An exposed β-strand offers backbone hydrogen bonds to a partner lying alongside it, but that partner must also accommodate the surrounding mix of nonpolar and charged side chains. An archaeal DUF552 domain-containing protein poses this problem, with a strand flanked by a helix, to a 63-residue minibinder. All structures and outcomes here are computed predictions, untested by experiment.

Target: MEMRRSGGREVIVWKLRGKLDDDSALKFECMVLNSDYRGENILLDLRDLDEVTLMGRRSIDRVVRGARNMGASVEIIPPDSGSDAPYSILPYRKP

Starting binder: MRPSDYLKLIDEAVPPEVVKLPEEEQRKRLRRYLEENLPGSISVQVPVPGEPNATFYFFRFRN

Structure prediction before any mutation:
Amino acid sequence: MEMRRSGGREVIVWKLRGKLDDDSALKFECMVLNSDYRGENILLDLRDLDEVTLMGRRSIDRVVRGARNMGASVEIIPPDSGSDAPYSILPYRKP
Amino acid sequence: MRPSDYLKLIDEAVPPEVVKLPEEEQRKRLRRYLEENLPGSISVQVPVPGEPNATFYFFRFRN
Repeated sequence: MEMRRSGGREVIVWKLRGKLDDDSALKFECMVLNSDYRGENILLDLRDLDEVTLMGRRSIDRVVRGARNMGASVEIIPPDSGSDAPYSILPYRKP
Repeated sequence: MRPSDYLKLIDEAVPPEVVKLPEEEQRKRLRRYLEENLPGSISVQVPVPGEPNATFYFFRFRN
């Protein structure tokens, strides 16, 4: 009997498109972190995100960290942004 | 097949005009496209119910 965990050389792609706010990012997080990704190869495709809130970014970070903690390889494809840097997370500044 | 090859397939499968369609129609078009171009290798869940302003596409490729 053969274990097929990595036998297919599976690639999982999570593609997000549009505006990712706090609620939608949490929904994404809940939808993906209910499975075991040990040994999987994951591509997180953010090229078509137009906007992401600060808390939405934290949800994405939790997803990436959670999958890696399970033993997955996660590659992030950042927004292409081009001339319209829609992925605008400003450095945190204290008053 | 390299990760960049999968991204090309996804880009061809979800062009801007497909994004405008109802979720069930998007799913049918995407399933048909991937089955015709990657027979025997695909488990696909796209699109999923999401927030009004965001869409999530989940693909799983085997090969």

The binder's third strand pairs with the target's V11 to R17. Its first helix covers one side of this junction, while its second strand approaches the target helix bearing S24, K27 and M31. Each mutant is made from, and compared with, the best design so far.

Binder F59, in the pairing strand, hydrogen-bonds through its backbone to target V13 and packs against it. If the binder is edited by F59->V, it is predicted to bind more strongly. Valine keeps only the backbone bond, while binder D11 and E51 gain salt bridges to target K15 and K27. A compact, strand-favoring residue may let its neighbors settle better. The change is kept.

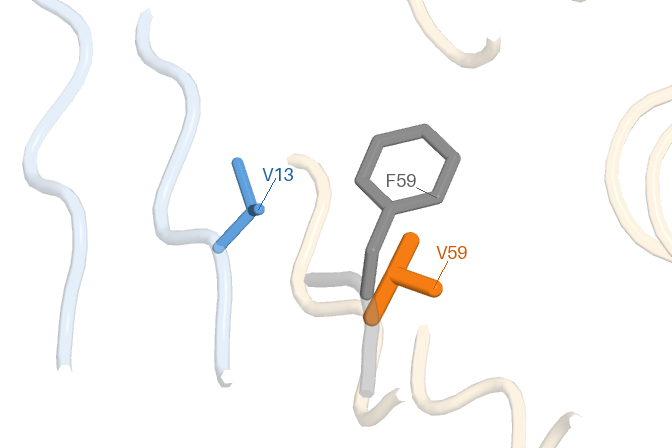
F59->V beside target V13, with the old side chain gray, the new one orange and target residues blue. Here and below, any dashes link polar atoms that lie close in one sampled model; some don't hold up in repeat predictions, and the text doesn't count them.

Binder P49, in the second strand, only grazes target K27. Under P49->Y, predicted affinity goes up. Tyrosine rests on target M31, probably because its broad ring can reach and cover the methionine. This change is also carried forward.

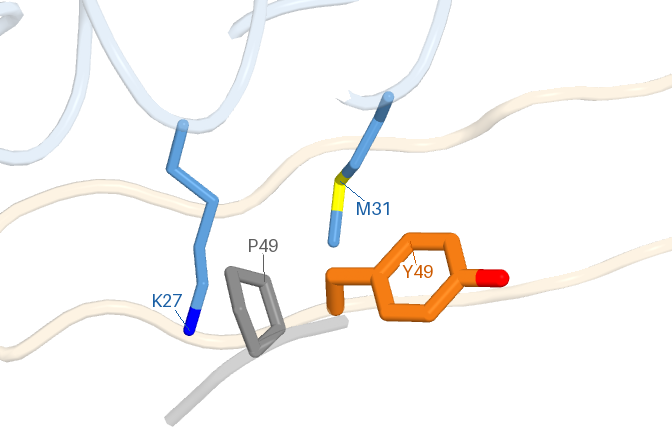
P49->Y with target K27 and M31.

Binder Y49 lies on target M31, and binder Y57 packs on target K15 and R17, hydrogen-bonding to the latter. Change: Y49->L + Y57->F. Predicted effect on the binder's hold: looser. Leucine makes no lasting contact, and phenylalanine, lacking the hydroxyl, loses R17. Either loss could be responsible, and both tyrosines stay.

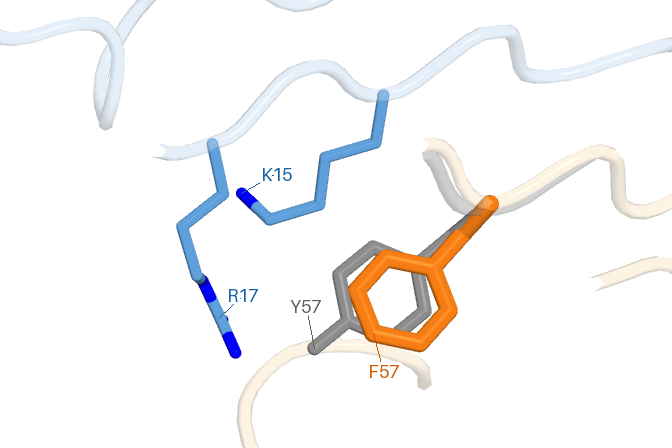
Y57->F with target K15 and R17.

Binder P3 touches target L43, binder V19 brushes target R17, and binder E51 lies against target S24 and K27, forming a salt bridge with the lysine. With P3->D + V19->E + E51->L, the binder is expected to bind more strongly. D3 retains L43 despite the like charge of target E75 nearby, and E19 packs on R17. L51 gives up the salt bridge but extends to target F28 and M31. That added nonpolar contact is a plausible cause, though the changes are not separated. All three are kept.

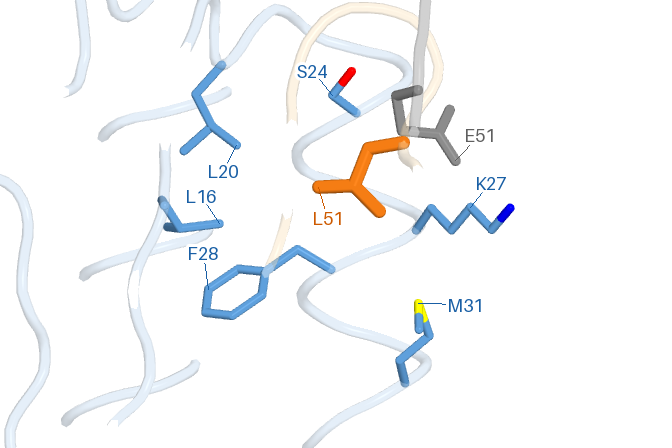
E51->L with target S24, K27, F28 and M31.

Binder D11 forms salt bridges with target K15 and R47. Binder R60 touches target I12 and pairs with target E40, while binder R62 lies on target E10. Under D11->M + R60->L + R62->N, predicted affinity falls sharply. No reliable complex emerges, perhaps because so much charge complementarity disappears at once. The mutant is discarded.

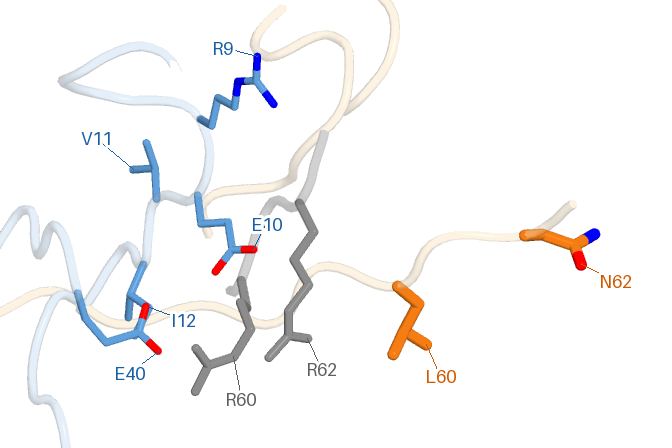
R60->L + R62->N laid onto the earlier design's pose, near target E10, I12 and E40.

Besides its salt bridges, binder D11 sits near the like-charged target D45 and D48. Binder V59 and F61 make backbone bonds to target V13 and V11, and F61 also packs on V13. Change: D11->T + V59->I + F61->Y. Modelled hold: much looser. The backbone bonds survive, but T11 offers only a hydrogen bond to R47, and Y61 shifts its packing to V11. The lost salt bridges may contribute. None of the changes is adopted.

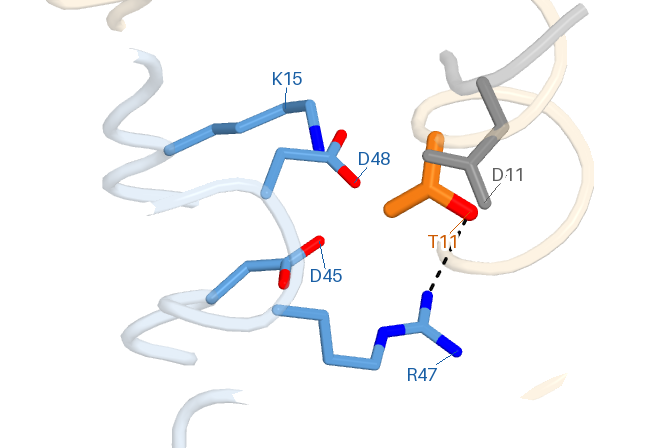
D11->T among target K15, D45, R47 and D48.

Binder P52 rests on target D23 and S24, binder F58 on target I12 and W14, and binder V59 pairs with target V13. If edited by P52->G + F58->M + V59->F, the binder is predicted to bind far less strongly. Glycine loses its contacts and methionine retains only W14, although F59 packs on target V13 and K15. A more flexible loop and a missing ring at 58 may both hurt. The mutant is set aside.

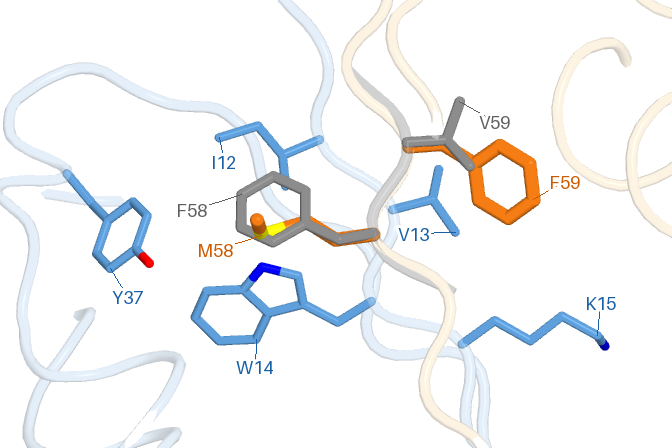
F58->M + V59->F with target I12, V13, W14 and K15.

Binder Y49 covers target M31, binder P52 meets target D23 and S24, and binder F61 packs on target V13. Under Y49->E + P52->K + F61->Y, computed affinity drops steeply. Glutamate abandons M31, lysine makes only a backbone bond to S24, and Y61 again turns to target V11. Lost nonpolar packing is a likely explanation, and the changes are dropped.

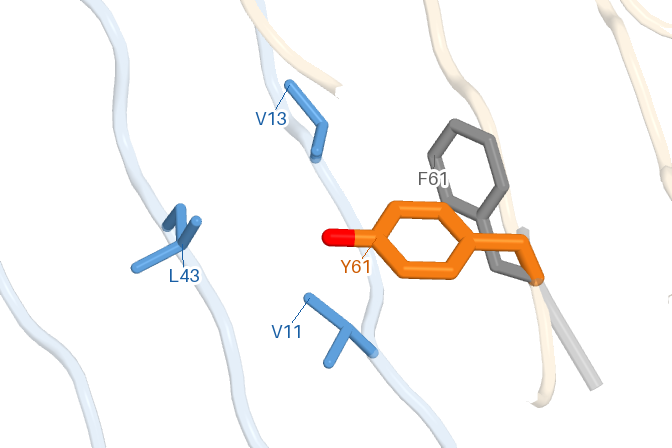
F61->Y with target V11, V13 and L43.

Binder F56 nestles among target W14, L16, F28 and V32, binder Y57 engages target K15 and R17, and binder P52 touches target D23 and S24. Change: P52->L + F56->D + Y57->Q. Predicted hold: far looser. The binder finds no dependable placement. Burying aspartate in a nonpolar pocket should be costly, though its effect is not isolated. The best design so far stands.

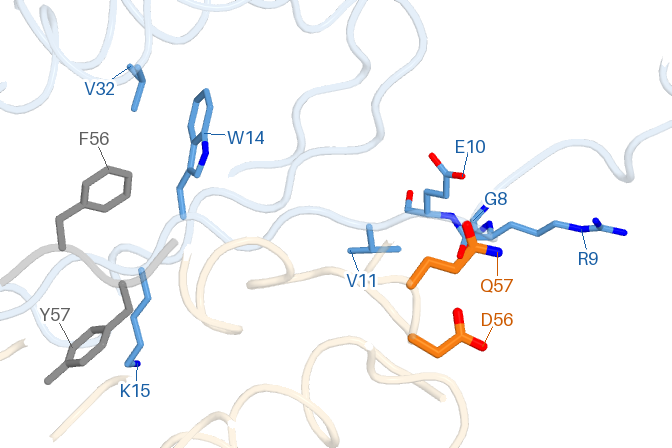
F56->D + Y57->Q laid onto the earlier design's pose, with target W14, K15 and V32 among the residues shown.

Binder Y49 contacts target M31, binder A54 skims target R17 to K19 and S24, and binder V59 pairs with target V13. Edited by Y49->P + A54->G + V59->F, the binder is expected to bind much less strongly. Proline loses M31, glycine makes only glancing contact, and F59 keeps just the backbone bond. Proline and glycine may also weaken the strands. Nothing is carried forward.

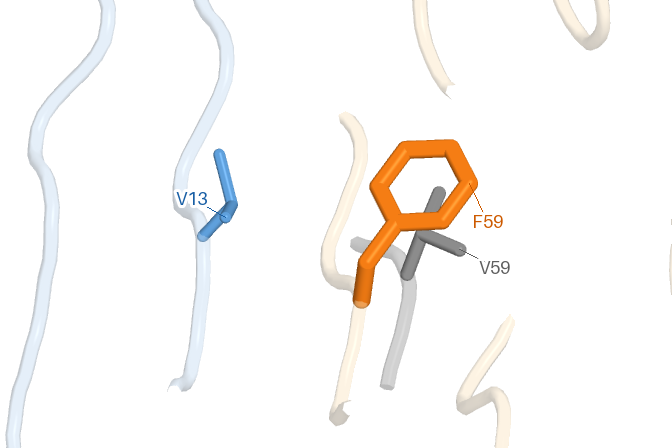
V59->F beside target V13.

Binder N53 hydrogen-bonds with target K19, D21 and S24, binder D11 pairs with target K15 and R47, and binder F61 lies on target V13. Under D11->A + N53->M + F61->Y, predicted affinity goes far down. No credible complex forms. Alanine and methionine cannot reproduce the polar side-chain bonds, which may explain this, but Y61 also recurs in earlier losses. The mutant is dropped.

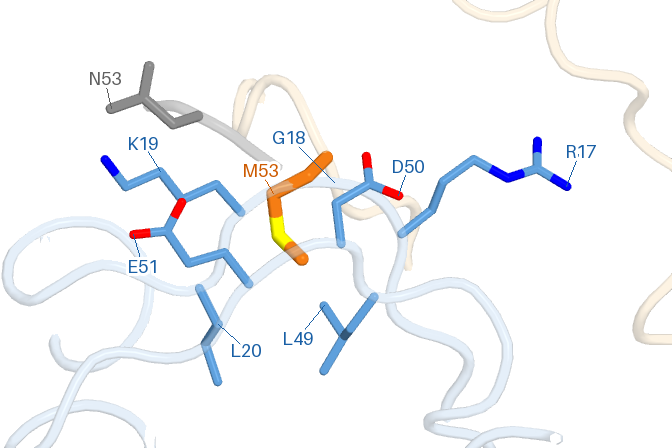
N53->M laid onto the earlier design's pose, near target R17, G18, K19 and L20.

Binder V59 holds target V13 through its backbone alone. Change: V59->F. Predicted hold: looser. The ring regains packing on V13, but binder L7 loses target V13 and D45, and binder Y57 loses its hydrogen bond to target R17. Bulk here appears to disturb neighboring contacts, consistent with the first mutant. Valine stays.

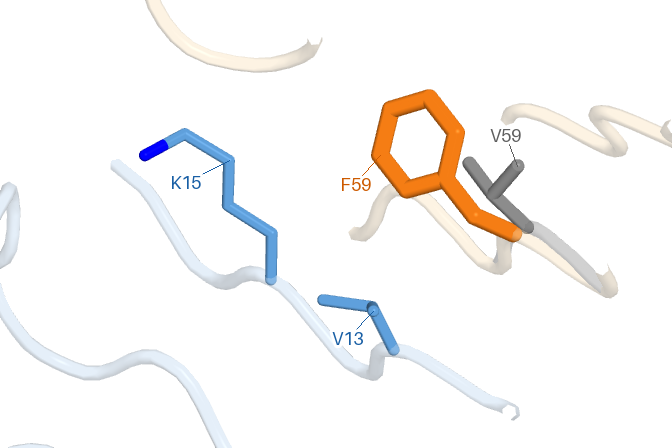
V59->F with target V13 and K15.

Binder R2, near the amino terminus, and L30, in the third helix, have no persistent contact with the target. If edited by R2->S + L30->A, the binder is predicted to bind more strongly. Neither new residue engages the target, though binder I10 and V14 now pack on target K15 and binder L7 leaves target V13. The contacts offer no clear explanation. Both changes are kept.

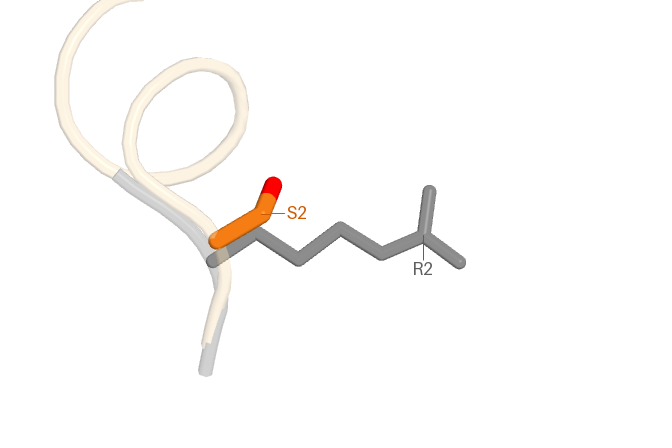
R2->S, with no target residue close enough to draw.

Binder L51 packs on target S24, K27 and M31. Under L51->R, modelled affinity goes down. Arginine makes no stable contact, and neighboring binder P52 loses target D23 and S24. A positive charge probably fits poorly beside K27 and the nonpolar M31. Leucine stays.

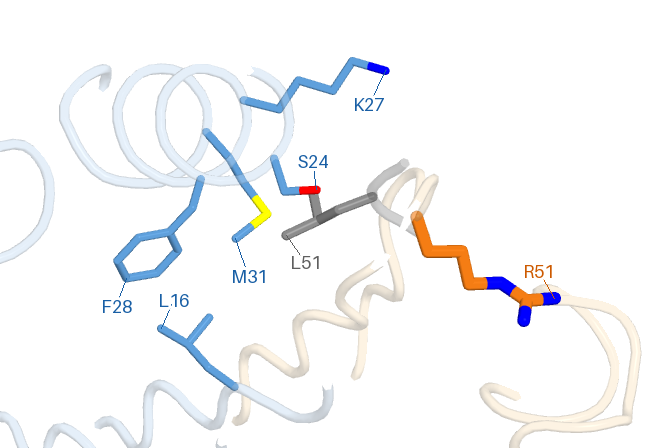
L51->R with target S24, K27, F28 and M31.

Binder V14, in the loop after the first helix, packs on target K15 and makes a backbone bond to target R17. Change: V14->E. Expected hold: much looser. No convincing complex remains, even though glutamate might seem suited to these basic neighbors. The position may need nonpolar packing, or the charge may be repelled by target D48. Valine is retained.

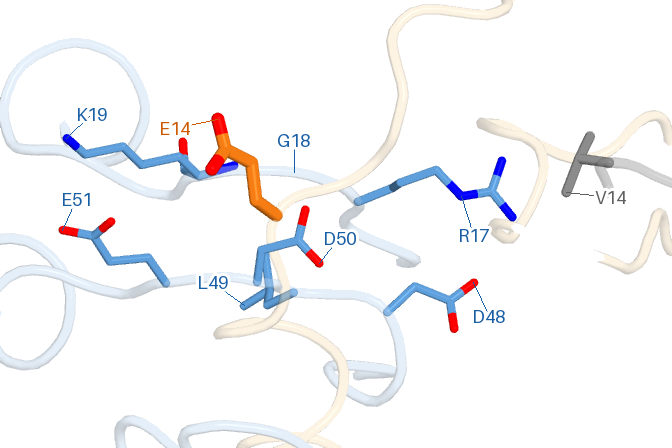
V14->E laid onto the earlier design's pose, near target R17, K19 and D48.

Binder P52 sits against target D23 and S24. With P52->D, the binder is predicted to bind about as strongly. Aspartate gains a salt bridge to target K27 but approaches the like-charged D23, and these effects may cancel. Proline is thus replaceable, though it remains in the best design so far.

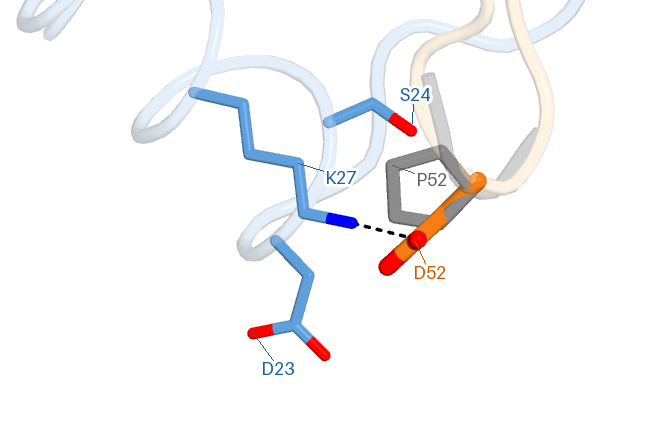
P52->D with target D23, S24 and K27.

Binder R62 packs on target E10 and forms a salt bridge with it. Under R62->H, predicted affinity holds roughly steady. Histidine preserves the packing without the salt bridge, suggesting that this peripheral charge pair adds little. Arginine stays.

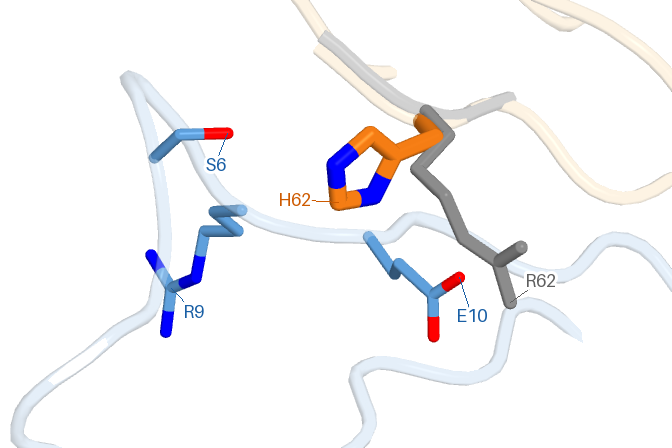
R62->H with target S6, R9 and E10.

The best design overall carries R2->S + P3->D + V19->E + L30->A + P49->Y + E51->L + F59->V. Its modelled interface is confident, and it is predicted to bind far more strongly than the starting binder.

Final binder: MSDSDYLKLIDEAVPPEVEKLPEEEQRKRARRYLEENLPGSISVQVPVYGLPNATFYFVRFRN

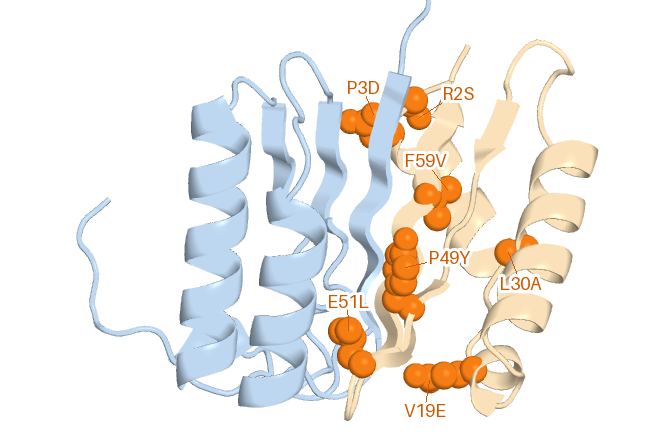
The final complex, with the target pale blue, the binder pale orange and side chains that differ from the start as orange spheres.

For this target, the predictions favor a binder strand that pairs along target V11 to R17, with compact valine rather than phenylalanine at binder 59. Toward the target helix they favor tyrosine at binder 49 over target M31, and leucine rather than arginine at binder 51. Binder 14 does far better as valine than as glutamate, while binder 52 tolerates aspartate and binder 62 histidine.

Other preferences rest on combined changes and are less certain. They include aromatic residues at binder 56 and 58 around target W14, tyrosine at binder 57 beside target R17, and phenylalanine rather than tyrosine at binder 61. The predictions likewise favor keeping the polar bonds of binder D11, N53 and R60, and avoiding charge where the binder covers the target's nonpolar surface.